Q: The site on this polyketide cyclase from Gammaproteobacteria mixes greasy helical side chains, loops rich in glycine and proline, and a few positive charges. How does a small helical binder cover such an uneven surface?

The target: MWQANFQTTTDVPAENLYRAITDFNAWNKWDRGIEHTRLIGDAKAGGKFILKPKGGPAVKITIEKMWPYEVIDVAHLPLAKMRTVHKYVRVGDTTHIHMELQIWGLLGFLWRKIIGENQIKEAAEQTKAFVDYARVI

The starting minibinder: EEEVVSPVEFLKQFLEFAMARVHDEEVRRAIIALRKVLKDRNSGDVTPDMEARIVTALRKAMS

Predicted complex (target, then binder):
Amino acid sequence: MWQANFQTTTDVPAENLYRAITDFNAWNKWDRGIEHTRLIGDAKAGGKFILKPKGGPAVKITIEKMWPYEVIDVAHLPLAKMRTVHKYVRVGDTTHIHMELQIWGLLGFLWRKIIGENQIKEAAEQTKAFVDYARVI
Amino acid sequence: EEEVVSPVEFLKQFLEFAMARVHDEEVRRAIIALRKVLKDRNSGDVTPDMEARIVTALRKAMS
């Protein structure tokens, strides 16, 4: 199992961040690497959505947890799983943003190199874009 | 809009996607080895036999 995390803070309310992350039809609006996402059925624990990255095949994702203000999703990759934790914690007038990635499986090392390490490297920039989007919705 | 393809087809497509983006030589060798294992299949599930061949190919490519 490979695991990595990223943390930062913002003045954007946890409610806004949660509203943005739980709109599973709109992840392309804040993540430029995503062509589109599409919710299948209801947005809840046990629910699913499709994520189509730019230039790659569509990925099915299971919502493992969805409870304010936390979402855990699991991407089903060839011979591997990638779990992402999105957690927002209000502390006074500040919101702490926690992101955690876990990758495991026979090809977990491959998905770590292709996806996981790049996501951690770009996490600060990606989170800023996410926060900017969440601020105005 | 989009559709999720069979596991073998998904793997072949994503290995092509990965080969275009990865610069790490060890990872590139692993991708090439995996594509060779899968070259005669275009769709379907990853069978236990294919999984065993994948393990063998990866050990050779990365050792």

A: Its first helix lies along the target's Gly55 to Pro57 loop, Pro78 and Trp111. The second and third meet the target stretch from Leu106 to Lys113, and binder Glu2 pairs with target Arg38. All structures and binding effects here are computed from models, with nothing measured.

Q: Every swap is in the binder, and each design is compared with the best design so far. In the first helix, Phe14 rests on target Pro57, Trp111 and Ile115. Is p.Phe14His an improvement?

A: Yes, a predicted improvement, and it is kept. His14 retains Pro57 and Trp111 and trades Ile115 for Pro78, while binder Phe10 moves from Pro57 and Val59 to Leu77. A smaller side chain may fit more easily between the target's prolines.

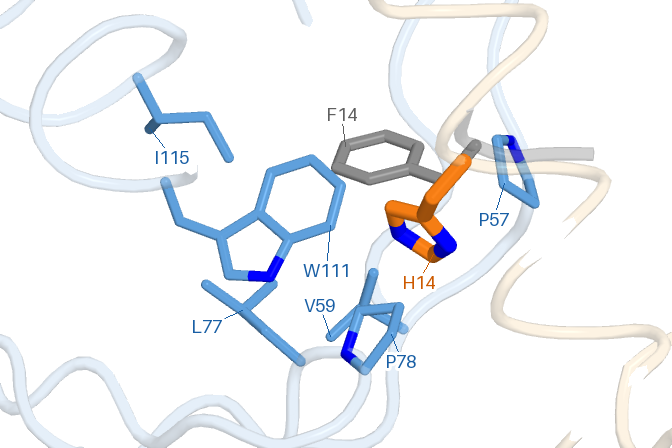
The p.Phe14His swap beside target Pro57, Pro78 and Trp111, with the old side chain gray, the new one orange and the target blue. Only one of the repeated predictions is pictured each time, with dashes for its possible hydrogen bonds; some don't hold up in repeat predictions, and the text doesn't count them.

Q: On the same helix, Leu11 touches target Pro78, and Leu15 grazes Leu110 and Trp111. How does p.Leu11Met with p.Leu15Met compare?

A: It falls short in predicted affinity. Met11 keeps Pro78 and Met15 settles against Leu110, so the contacts offer little explanation. Methionine's flexibility may carry a cost, but neither swap can be singled out.

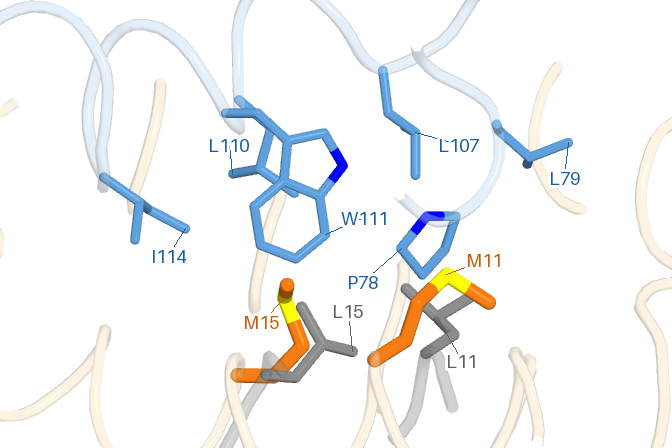
The p.Leu11Met and p.Leu15Met swaps near target Pro78, Leu110 and Trp111.

Q: His14 sits against target Pro57, Pro78 and Trp111. What is the effect of p.His14Ala?

A: Neutral, as modelled, so histidine stays. Ala14 reaches only Trp111, but binder Phe10 picks up Pro57, Val59 and Trp111, perhaps making up the difference.

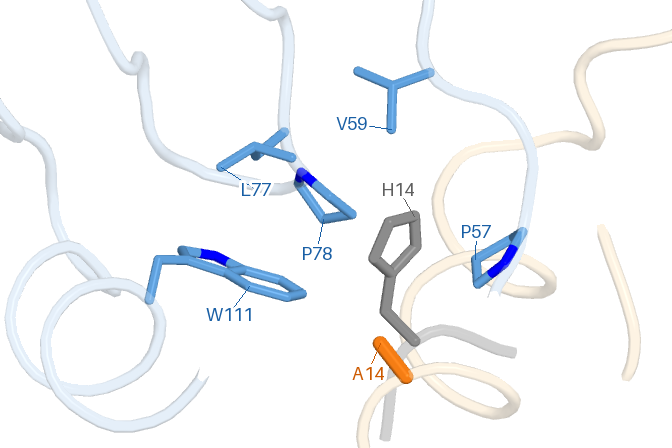
The p.His14Ala swap near target Pro57, Pro78 and Trp111.

Q: Phe10, also in the first helix, lies against target Leu77 and Pro78. Does p.Phe10Arg improve on that?

A: No, it is predicted to be a large step backward. The model finds no reliable placement for the binder, so new contacts cannot be described. A charged group probably suits this nonpolar patch poorly.

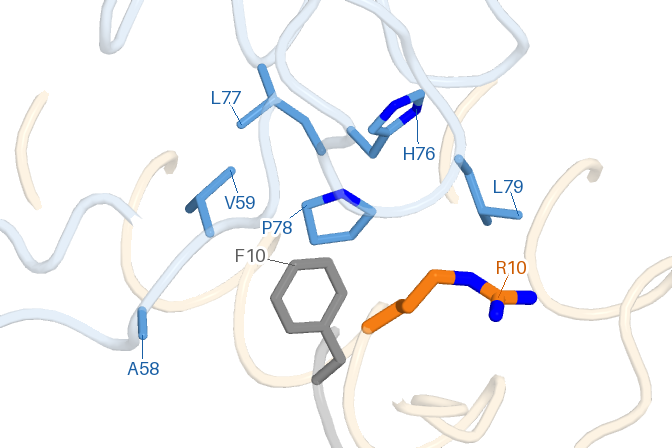
The p.Phe10Arg variant laid onto the earlier design's pose, near target Val59, Leu77 and Pro78.

Q: Back at His14, among target Pro57, Pro78 and Trp111, how does p.His14Asn compare?

A: It closely matches the best design so far in the predictions and is not adopted. Asn14 touches the same residues. Given the alanine result, this position seems to need no ring.

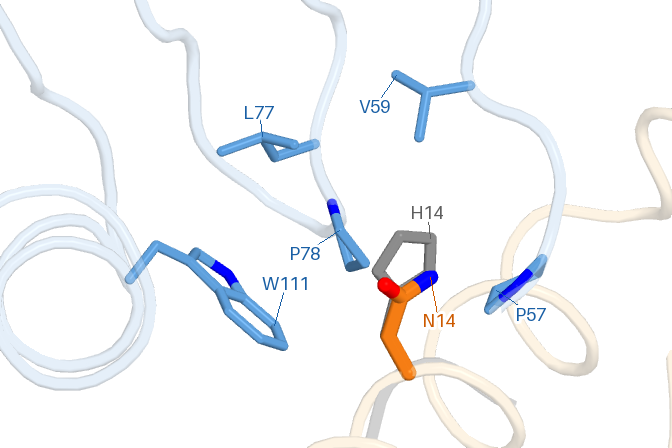
The p.His14Asn swap among target Pro57, Pro78 and Trp111.

Q: In the second helix, Ala30 only brushes target Leu110. What does p.Ala30Met do to binding?

A: The predicted effect is positive, and the swap carries forward. Met30 contacts Phe109 and Leu110, and binder Ile31 gains Ile114, although binder Leu58 loses Phe109. The longer chain probably covers surface beyond alanine's reach.

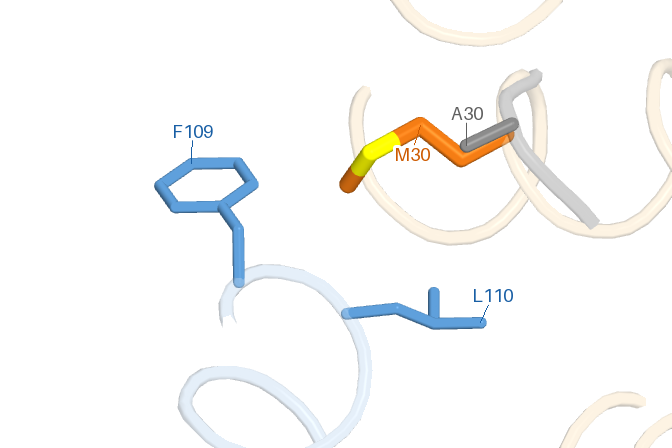
The p.Ala30Met swap beside target Phe109 and Leu110.

Q: Glu2, in the opening loop, now touches target Ile50, and Phe17, in the first helix, lies over Gly55, Gly56 and Pro57. Is p.Glu2Asp with p.Phe17Trp an improvement?

A: Yes, the models favor it, and both are kept. Asp2 forms a hydrogen bond with target His36 and a salt bridge with Arg38, and touches Ile50 and Ala58. Trp17 stretches from Gly56 and Pro57 to Ile114 and Ile115. The shorter acid may be better placed, and the larger ring may bridge loop and helix, but the credit cannot be divided.

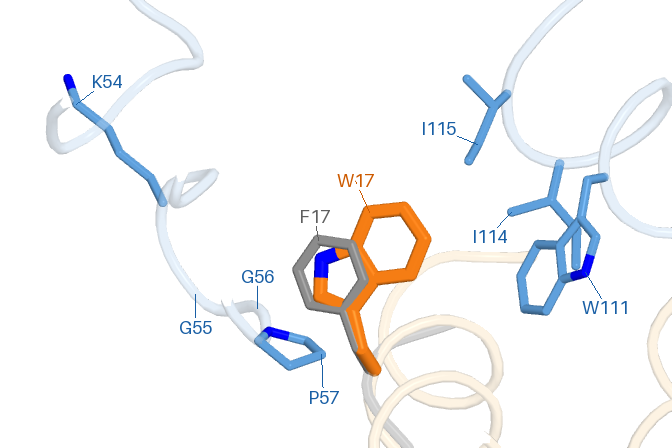
The p.Phe17Trp swap near target Gly56, Pro57, Ile114 and Ile115.

Q: Leu11 still touches target Pro78. How does p.Leu11Phe compare?

A: Its computed affinity is about the same, so leucine remains. Phe11 adds Leu79 and Leu107, while binder Leu34 loses Leu107. The ring may partly be taking over surface that was already covered.

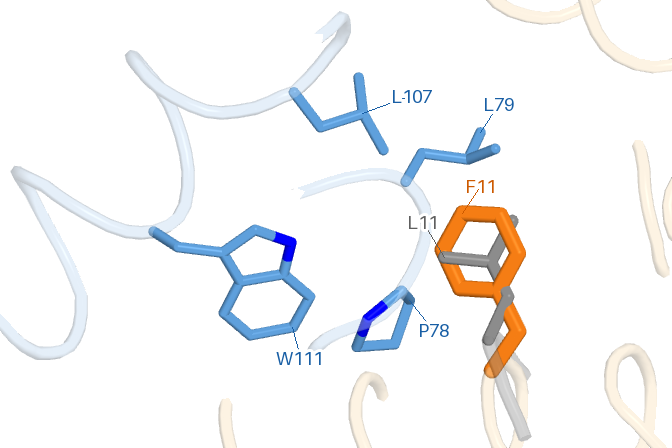
The p.Leu11Phe swap near target Pro78, Leu79 and Leu107.

Q: Phe10 rests on target Leu77 and Pro78. What is the effect of p.Phe10Leu?

A: Negative, by prediction. Leu10 keeps Pro78 but loses Leu77. Being hydrophobic is apparently not enough here, and the ring's reach seems to matter.

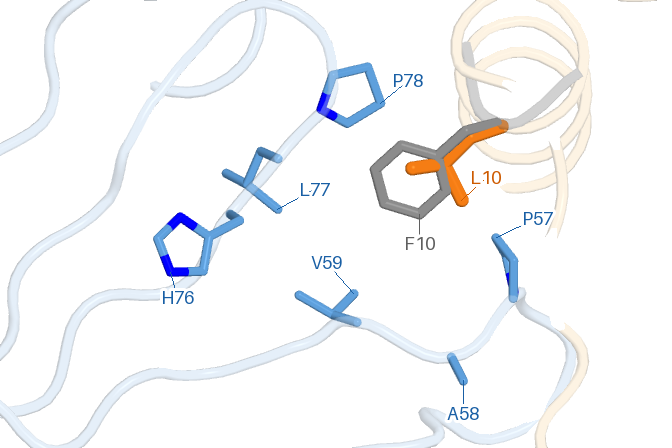
The p.Phe10Leu swap near target Leu77 and Pro78.

Q: Ala18, in the first helix, touches target Ile114, and Met30 touches Phe109 and Leu110. Is p.Ala18Ser with p.Met30Glu an improvement?

A: No, it is modelled as on par, and neither is kept. Ser18 stays on Ile114, while Glu30 exchanges the greasy contacts for a salt bridge with target Lys113. Binder Leu58 also regains Phe109. These gains may offset the lost packing, though the swaps could mask each other.

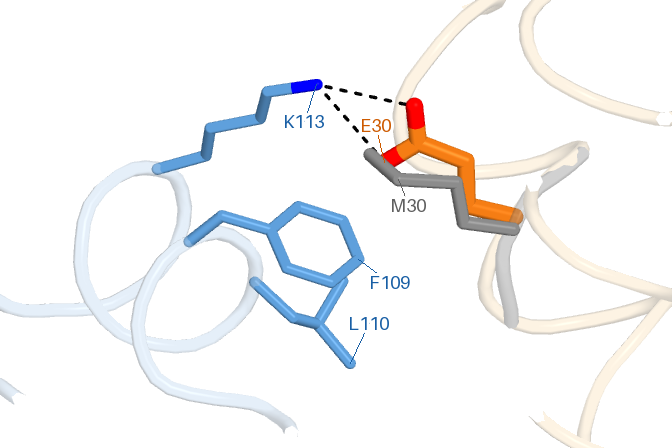
The p.Met30Glu swap near target Phe109, Leu110 and Lys113.

Q: His14 contacts target Pro57, Pro78 and Trp111, and Val27, in the second helix, contacts Lys113 and Ile114. How does p.His14Glu with p.Val27Gln compare?

A: It falls far short in the predictions, with no trustworthy bound arrangement. Since position 14 accepts alanine and asparagine, a charge in those nonpolar surroundings is one suspect. Replacing valine with a polar chain beside Ile114 is another.

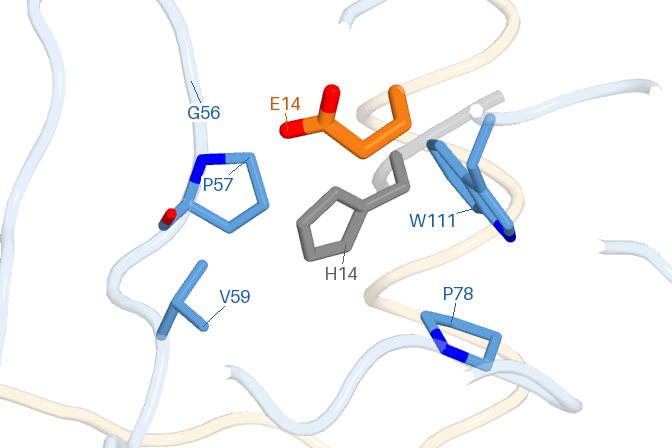
The p.His14Glu swap near target Pro57, Pro78 and Trp111.

Q: Gln13, in the first helix, touches target Pro57, and Leu34, in the second, touches Leu107. What is the effect of p.Gln13Trp with p.Leu34Val?

A: Positive in the models, and both carry forward. Trp13 lies over Gly56 and Pro57 and hydrogen-bonds to the backbone of Gly55, while Val34 merely skims Leu110. Binder Phe10 regains Pro57 and Val59, though binder Trp17 and Val27 lose Ile114. Glycine leaves backbone exposed to a flat ring, which makes tryptophan the plausible contributor, but no design tests it alone.

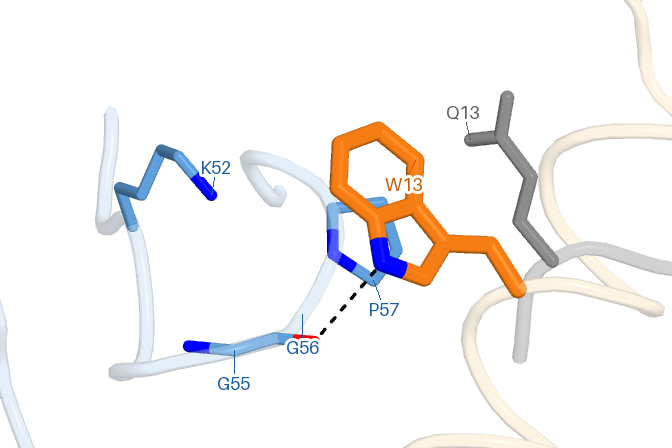
The p.Gln13Trp swap beside target Gly55, Gly56 and Pro57.

Q: Near the end of the third helix, Met62 touches target Phe109. Is p.Met62Val an improvement?

A: No, predicted binding is level, and methionine stays. Val62 still meets Phe109, so a shorter nonpolar chain seems sufficient.

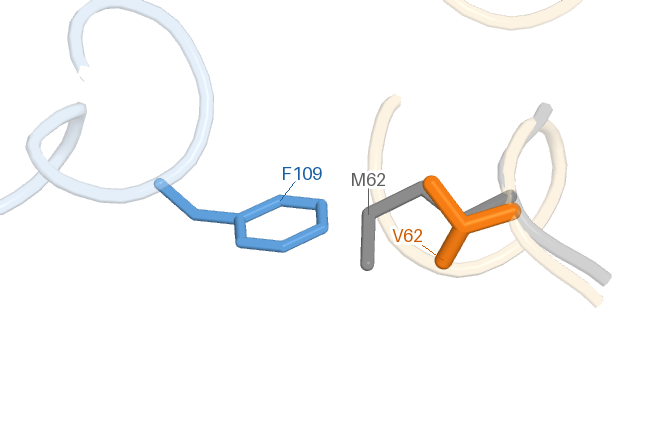
The p.Met62Val swap beside target Phe109.

Q: Ala18 sits against target Ile114. How does p.Ala18Leu compare?

A: It is expected to bind far less well. Leu18 touches Lys113 as well as Ile114, but the whole binder shifts, and its Asp2 loses His36, Ile50 and Ala58. There is probably room here for alanine or serine, while leucine pushes the helix out of place.

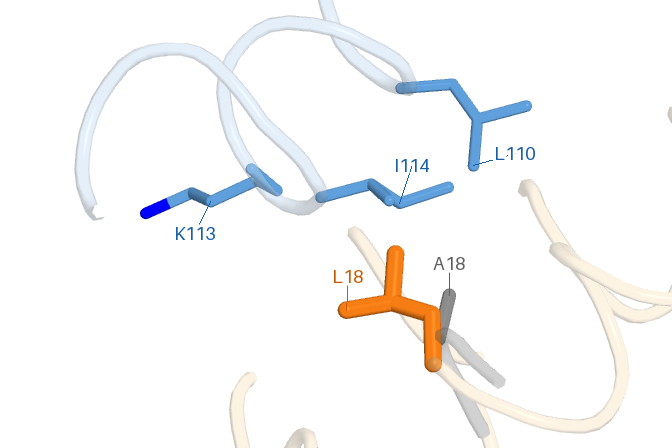
The p.Ala18Leu swap near target Lys113 and Ile114, with the old binder laid onto the new pose.

Q: Glu51, in the third helix, lies against target Leu106. What is the effect of p.Glu51Arg?

A: Neutral, as computed, and it is left out. Arg51 also lies against Leu106. Reversing the charge changes little, which suggests that the contact uses the side chain's carbon stem.

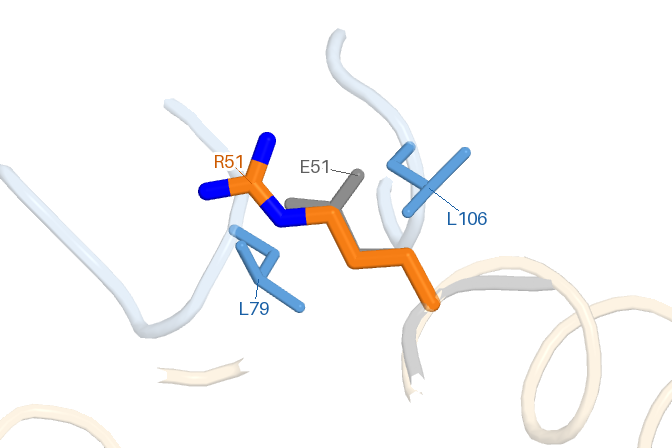
The p.Glu51Arg swap near target Leu79 and Leu106.

Q: Phe10 now contacts target Pro57, Val59, Leu77 and Pro78, and Met30 contacts Phe109 and Lys113. Does p.Phe10Arg with p.Met30Ala improve the design?

A: No, the prediction is a large step backward. Arg10 touches Pro57 and hydrogen-bonds to the backbone of Ala58 but abandons the rest of the patch. Ala30 hardly reaches Leu110, and binder Asp2 loses its links to His36 and Arg38. Earlier designs disfavor both arginine at 10 and alanine at 30, so both probably contribute.

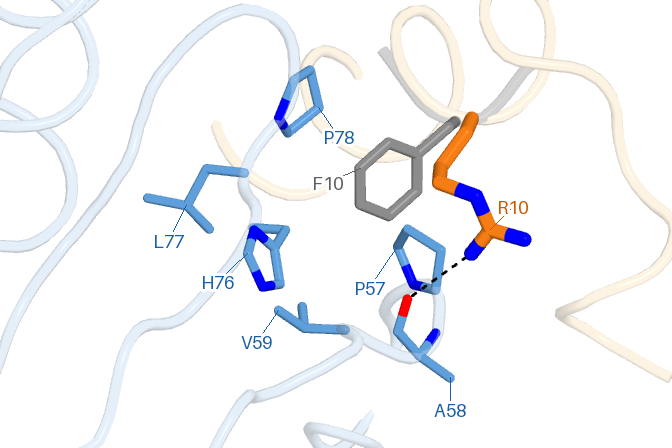
The p.Phe10Arg swap near target Pro57, Ala58, Val59, Leu77 and Pro78.

Q: With Phe10 on that same patch, how does p.Phe10Tyr compare?

A: It is a close match in predicted affinity, so phenylalanine stays. Tyr10 keeps Pro57, Leu77 and Pro78, loses Val59, and hydrogen-bonds to the backbone of target His76. The ring seems to do the work, with no net gain from the hydroxyl.

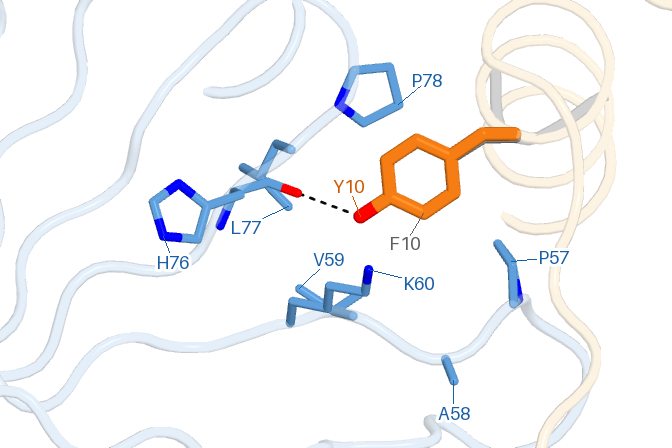
The p.Phe10Tyr swap near target Pro57, His76, Leu77 and Pro78.

Q: And what is the effect of p.Phe10Leu now that Phe10 spans target Pro57, Val59, Leu77 and Pro78?

A: Negative again in the models. Leu10 holds only Pro57, and the hydrogen bonds from binder Asp2 to His36 and from binder Trp13 to Gly55 disappear. The aromatic ring may help seat this whole end of the binder.

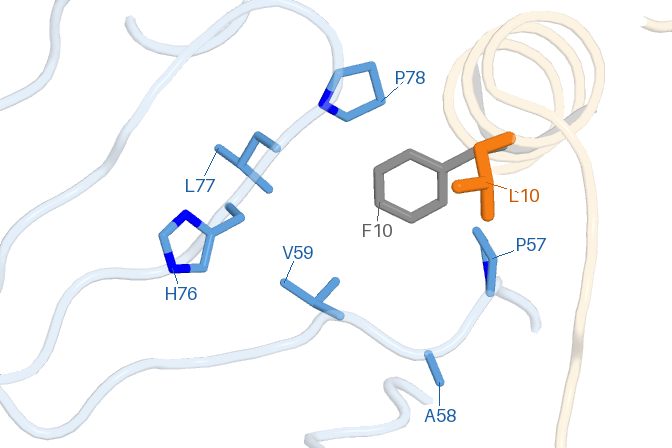
The p.Phe10Leu swap near target Pro57, Val59, Leu77 and Pro78.

Q: Val55, in the third helix, touches target Leu106. Is p.Val55Leu an improvement?

A: No, it is predicted to be on par, and valine stays. Leu55 meets the same Leu106, so the extra carbon appears to find nothing new.

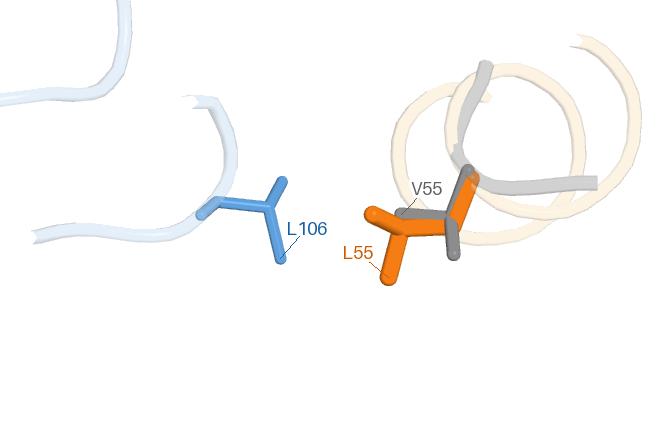
The p.Val55Leu swap beside target Leu106.

Q: Which design is best overall?

A: The one carrying p.Glu2Asp, p.Gln13Trp, p.Phe14His, p.Phe17Trp, p.Ala30Met and p.Leu34Val. It is predicted to bind far better than the start, and its modelled interface is confident.

Its sequence: EDEVVSPVEFLKWHLEWAMARVHDEEVRRMIIAVRKVLKDRNSGDVTPDMEARIVTALRKAMS

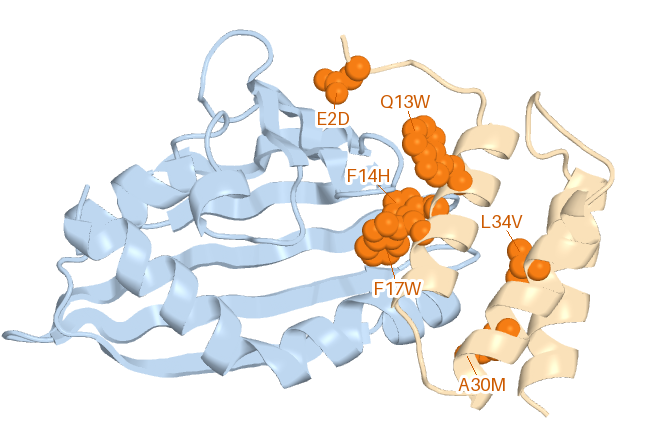
The final complex, with the target pale blue, the binder pale orange and side chains that differ from the start as orange spheres.

Q: What does this target want from a binder?

A: The predictions favor an aromatic ring, phenylalanine or tyrosine, at binder position 10, against target Pro57, Leu77 and Pro78. They favor tryptophans at 13 and 17 along the target's glycine loop, and aspartate at 2 beside His36 and Arg38, though each of these arrives with another swap. Position 14 does better with an uncharged residue smaller than phenylalanine, and 18 should stay small against Ile114. Position 30 prefers a chain long enough to reach Phe109 or Lys113, while 11, 51, 55 and 62 tolerate some variation.

The models disfavor arginine or leucine at 10 and leucine at 18, as well as the paired methionines at 11 and 15 and the combination of glutamate at 14 with glutamine at 27.